The site on this nucleotidyltransferase family protein from Actinomycetota poses a mixed chemical problem. A binder has to cover aliphatic, aromatic and proline side chains spread over helices, a strand and loops, while accommodating the charged groups and exposed backbone among them.

Target sequence: MTSLVDRVRAIAAALDDAAIEWAIGGALALAYATEEPRGTRDIDVNVFVEASDAARVFTALPAGVVYGEADVRAALADDQVRLWWDDTPIDVFFAASPFHLEVATRRRTVPFAGSSIRILAPEDLAVFKAMFDRPKDWVDIDEMAASGTLDRAVCTQRLAVLLGPDDPRVARIAGI

The starting design is a helical minibinder of 67 residues: MREEVIESAEETIEEFERRGASEEAKAIIEEIRELLSELKAVEDEDDPEFDNLVLQINYALYKLLRQ

Co-folded model of the target and the binder:
């Protein structure tokens, strides 16, 4: 049985072999930002190419990852798609805007299973979670703020650029 | 995977000890050594406990590197 750790390493290696820039997000990245272990079965990966490249990205992924034409269409429509490796969801997020190019430059390299992976910077993780705006996302943002890893002004500025200064989420992230 | 995790962690620890680790770094090194001892005791890499230990070692190494 291929473990979560093995699957993350395989995805990272496959994207590197294809020269596709990437960053791990979600619970795995959150764990580094808060220095607290997280239980997760999901792998969230940001690829820094446009959704028009989805077929190339999917072809590069490890053989166990299942996809079809419907997944390519979903990626084009939504700039994201959920794929499956057996019972493991793999959420792939594409670069939808110039903001994502900046996100790529801020990636952190962290230890992972004897090697390293690239993760989203804490502020960018917080900004994406604020955009999703689920109750659990705000719990996660609060935990990152409490651990001392967030520059609140940076988070506020970035979210305001993305959503406009009057969006309620901008006021909310400013007050964390 | 086992050998890579152990070798990488031990190399990092040795580098910090060579440079003269602070008291905080020494505490983190002890944590990593304990986790490595537990990892070596897990016979099957498919055991969920193996993954759990690998992740804990990752986070402890991250703490050490920030010292």

All structures and outcomes here are computed rather than measured, with binding changes reflecting how a structure prediction model rates each variant's interface. Each design is made from and compared with the best one so far, which I call the template. Mutations always refer to the binder.

## Design 1: M1H+N58L

Binder M1 rests on target V5 and D6, while N58, in helix 3, contacts target Y32, P111 and F112 and hydrogen-bonds to the A113 backbone. Predicted affinity is far lower with the pair. The model cannot place this binder reliably, so there are no new contacts to interpret, and neither mutation can be singled out.

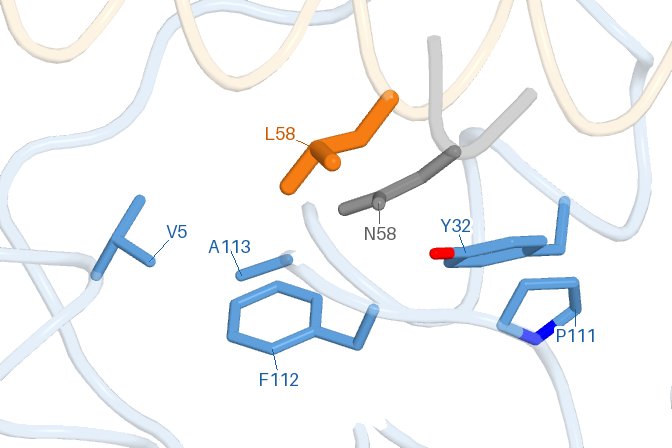
N58L beside target V5, Y32, P111, F112 and A113, with the old side chain gray, the new one orange and target residues blue. In every panel, a dashed line is a polar contact in that particular model; the description keeps to bonds found in a majority of the models.

## Design 2: Y62N

Y62, in helix 3, lies against target Y32, V110 and P111. The asparagine variant ranks higher and becomes the template. N62 still reaches Y32 and P111 but lets go of V110, which suggests that a compact side chain fits here more comfortably than a ring.

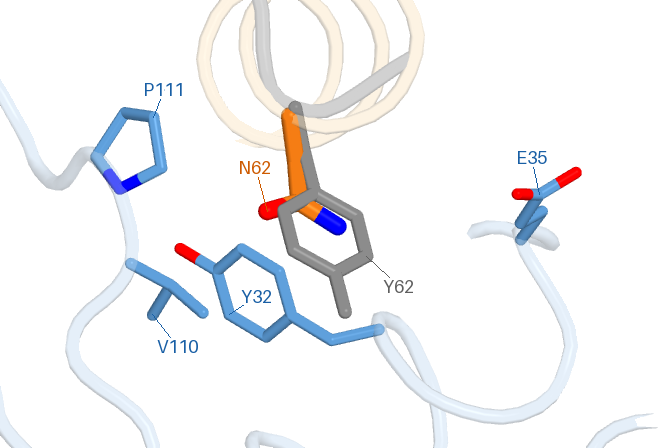
Y62N with target Y32, E35, V110 and P111.

## Design 3: K63L

The next binder residue, K63, leans on target E35. Leucine is expected to reduce affinity sharply. It still touches E35, so the likely cost is replacing a positive charge with plain hydrocarbon beside a carboxylate.

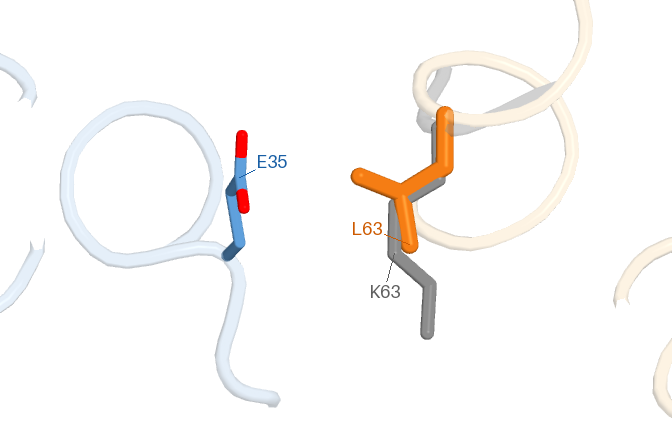
K63L next to target E35.

## Design 4: D46E

D46 sits in a binder loop and only grazes the target's M1. Predicted affinity is essentially unchanged, and the template keeps aspartate. Glutamate makes the same marginal contact with the same charge, so its extra length probably matters little.

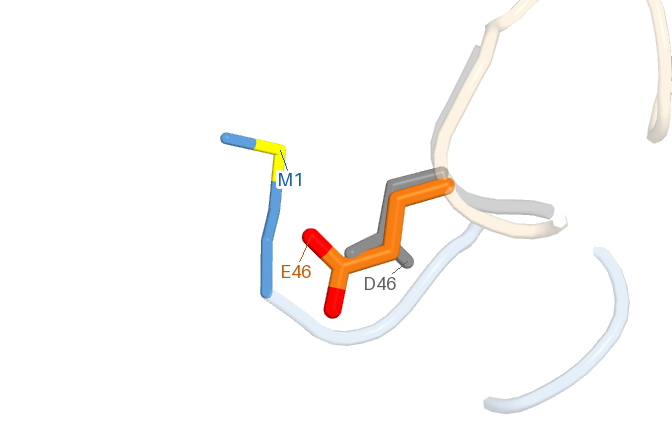
D46E near target M1.

## Design 5: V54L+Y59F

In helix 3, V54 contacts target V5 and A113, and Y59 covers target A31, Y32 and P37. By the model, this design is much less likely to bind. F59 keeps the tyrosine's partners, whereas L54 retains V5 and loses A113. Leucine may fit poorly, but the missing hydroxyl at 59 could also contribute.

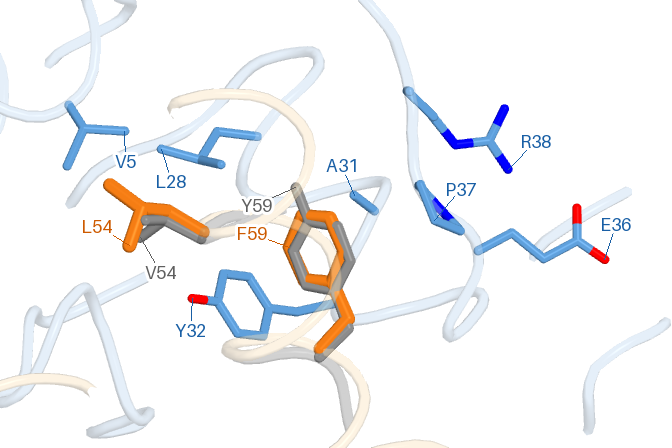
V54L+Y59F among target residues including V5, A31, Y32 and P37.

## Design 6: V5M+N62W

Binder V5, in helix 1, touches target A113, and N62 meets target Y32 and P111. The double mutant ranks far lower. M5 adds target G114, W62 adds target V110, and binder M1 shifts from target D6 to R9. The larger side chains may reach new partners at the expense of overall fit, though their effects cannot be separated.

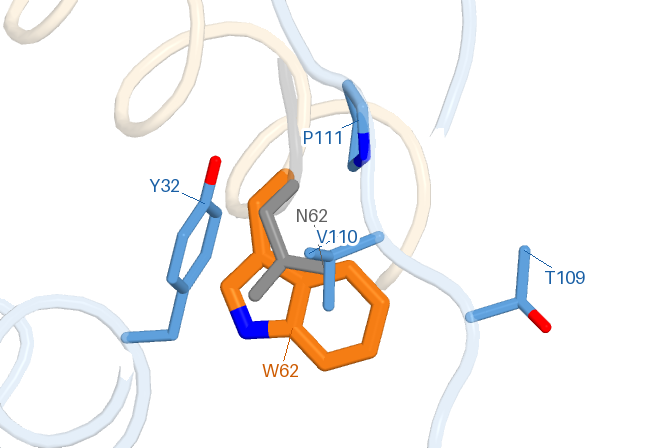
N62W with target Y32, T109, V110 and P111.

## Design 7: N62Y+L65W

Binder N62 lies on target Y32 and P111, and L65, a turn along, shares that proline. These mutations are expected to reduce affinity greatly, and no dependable binding arrangement emerges. Design 2 already shows tyrosine to be less favorable at 62, and a nearby tryptophan plausibly adds crowding.

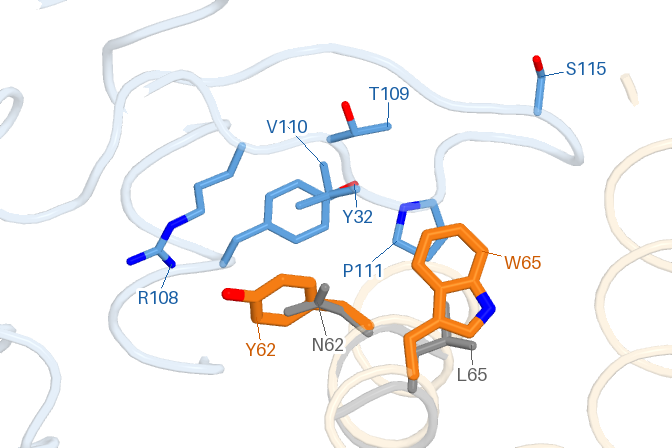
N62Y+L65W laid onto the template's pose, near target Y32, V110 and P111.

## Design 8: V5E+D51T

Binder V5 contacts target A113. D51, in helix 3, hydrogen-bonds to target S3 and the L4 backbone and touches target V5. Predicted affinity is lower for the pair. E5 gains hydrogen bonds to the target backbone at A113 and G114, and binder L55 picks up target L28, but T51 hardly reaches the aspartate's partners. A carboxylate suits the free backbone NH groups at the start of a helix, so losing D51 may outweigh those gains.

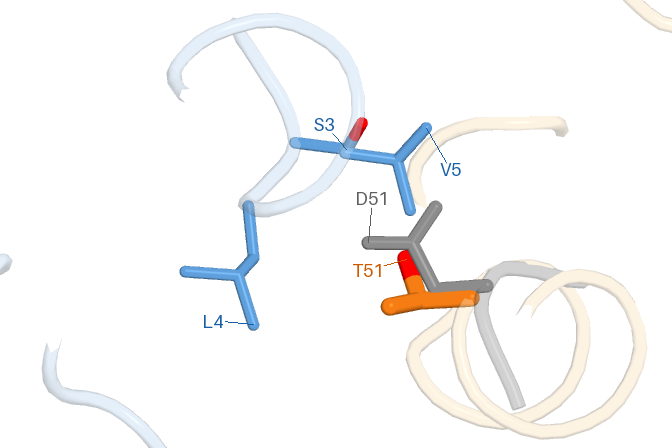
D51T opposite target S3, L4 and V5.

## Design 9: S8V

S8, in helix 1, sits against target G114. The model finds the valine variant far less likely to bind and cannot settle on a placement for it. Glycine allows a close approach, so there may be no room for a branched, nonpolar side chain.

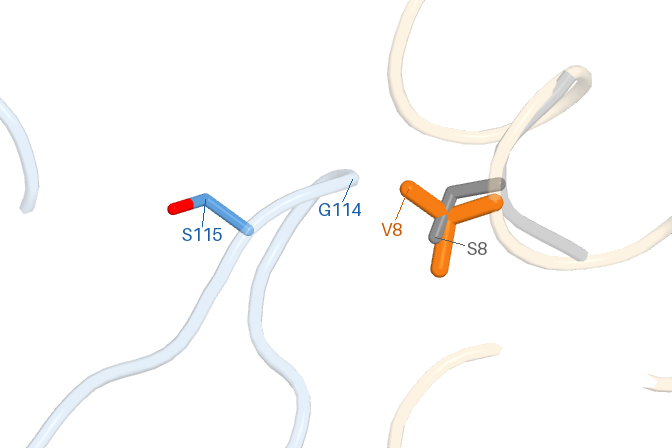
S8V superimposed on the template's pose, beside target G114 and S115.

## Design 10: Y59I

Binder Y59 spans target A31, Y32 and P37. Isoleucine is expected to enhance affinity, and it joins Y62N in the template. I59 keeps those partners and adds target E35, although binder L55 loses target F112. A compact aliphatic group seems to suit this largely nonpolar patch better than a ring.

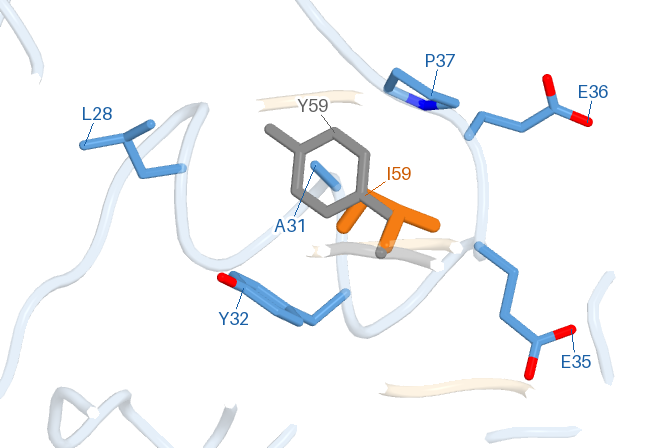
Y59I with target L28, A31, Y32, E35, E36 and P37.

## Design 11: E4R+R66Y

Both original residues form salt bridges, E4 in helix 1 with target R9, and R66 in helix 3 with target E35. The design ranks lower than the template. R4 contacts target R9 and G114, bringing two positive charges together, while Y66 hydrogen-bonds to the target's T109 backbone. Binder M1 also loses target D6. Repulsion is a plausible cause, though both bridges disappear at once.

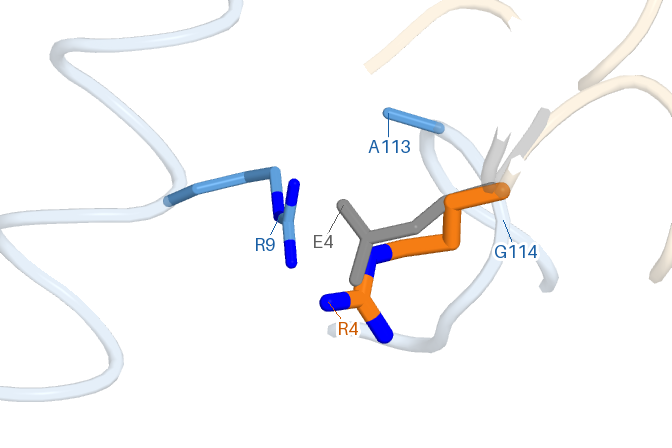
E4R beside target R9, A113 and G114.

## Design 12: K63R

Binder K63 lies alongside target E35. Arginine leaves predicted affinity about level and is not carried forward. It keeps the E35 contact, while binder D46 gains target M1 and binder L55 loses target V5. Taken with K63L, this suggests that positive charge matters more here than exact shape.

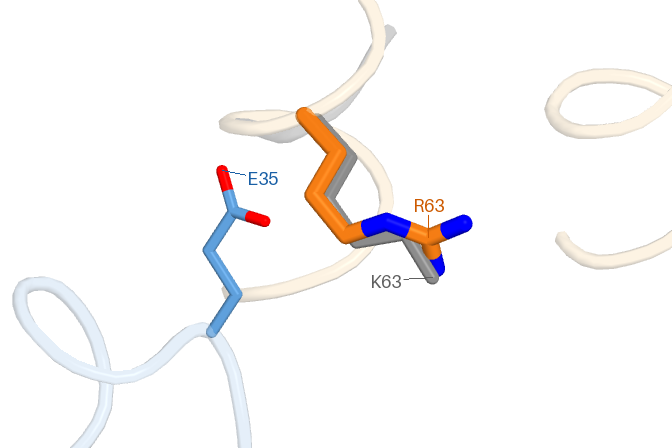
K63R next to target E35.

## Design 13: N58M

Binder N58 touches target Y32, P111 and F112 and hydrogen-bonds to the A113 backbone. With methionine, binding is less likely by the model. M58 contacts all those residues but lacks the hydrogen bond, and binder L55 loses target V5. The longer chain may be too bulky for the space.

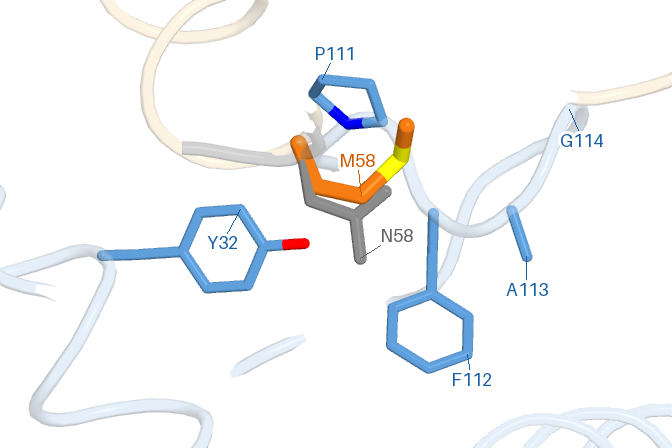
N58M among target Y32, P111, F112, A113 and G114.

## Design 14: M1F

The binder's N-terminal M1 rests on target V5 and D6. Phenylalanine gives a lower predicted affinity. On the target it keeps V5, leaves D6 and reaches R9 and A113, so perhaps a rigid ring follows this surface less well than flexible methionine.

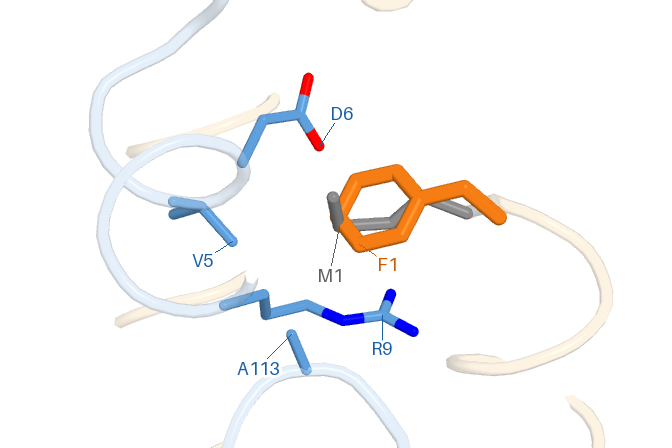
M1F with target V5, D6, R9 and A113.

## Design 15: E4D

Binder E4 pairs with target R9. The shorter acid ranks about the same, so glutamate stays. D4 preserves the salt bridge, probably because the flexible arginine can accommodate either length.

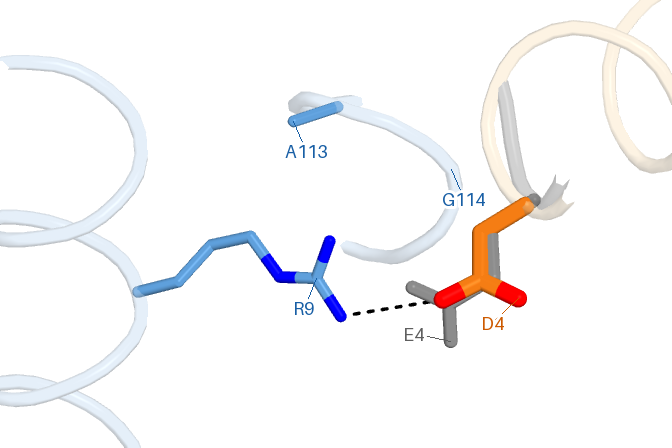
E4D beside target R9, A113 and G114.

## Design 16: N58G+L65N

Binder N58 sits among target Y32, P111 and F112, hydrogen-bonded to the A113 backbone, and L65 contacts target P111. Predicted affinity is higher, and both mutations enter the template. G58 only skims Y32 and P111, and N65 scarcely meets P111, but binder L55 regains target F112 and binder N62 gains target V110. Removing bulk may let helix 3 settle closer, enough to offset the lost hydrogen bond. That fits the poorer results with larger residues at 58 and 65, although neither mutation can be credited alone.

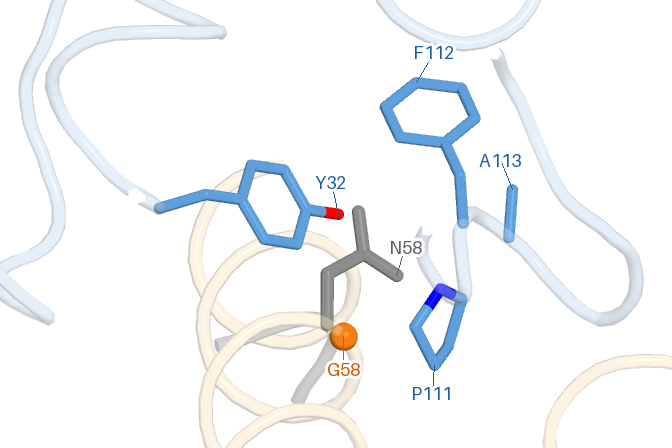
N58G facing target Y32, P111, F112 and A113.

## Design 17: R66L

R66, near the binder's C-terminus, forms a salt bridge with target E35. Leucine is expected to make little difference to affinity, and the template retains arginine. L66 has no consistent target contact, so the bridge appears dispensable, perhaps because binder K63 also lies beside E35.

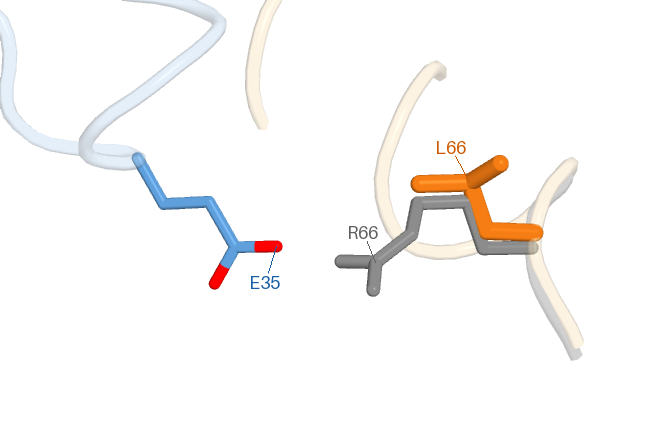
R66L near target E35.

## What this target wants from a binder

The best overall is design 16, which carries N58G+Y59I+N62's earlier change from tyrosine, Y62N, and L65N. It ranks far higher than the starting design, and its interface is confidently predicted.

Final sequence: MREEVIESAEETIEEFERRGASEEAKAIIEEIRELLSELKAVEDEDDPEFDNLVLQIGIALNKLNRQ

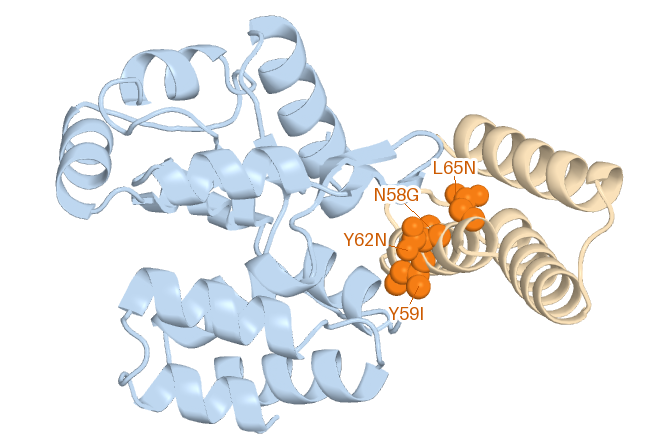
The final complex, with the target pale blue, the binder pale orange and side chains that differ from the start as orange spheres.

The predictions favor an interface carried mainly by helix 3. Binder D51 hydrogen-bonds to target S3 and the L4 and V5 backbone, and aliphatic V54 and L55 cover target V5, F112 and A113. Isoleucine at 59 suits the patch around target A31, Y32 and P37. Facing target Y32 and P111, the model prefers asparagine at 62 and the combination of glycine at 58 with asparagine at 65, while L61 stays on the proline.

Around that core, the predictions favor methionine at binder position 1, valine at 5 on target A113, and a small serine at 8 against target G114. Either acid works at 4, opposite target R9, and either lysine or arginine at 63, beside target E35. Positions 46 and 66 tolerate the changes tried.

The predictions argue against a longer hydrophobic chain at 58, aromatic rings at 1, 59 or 62, valine at 8 and leucine at 63. On the weaker evidence of paired mutations, they also discourage enlarging 54 or 65, removing the D51 carboxylate, or placing a positive charge beside target R9.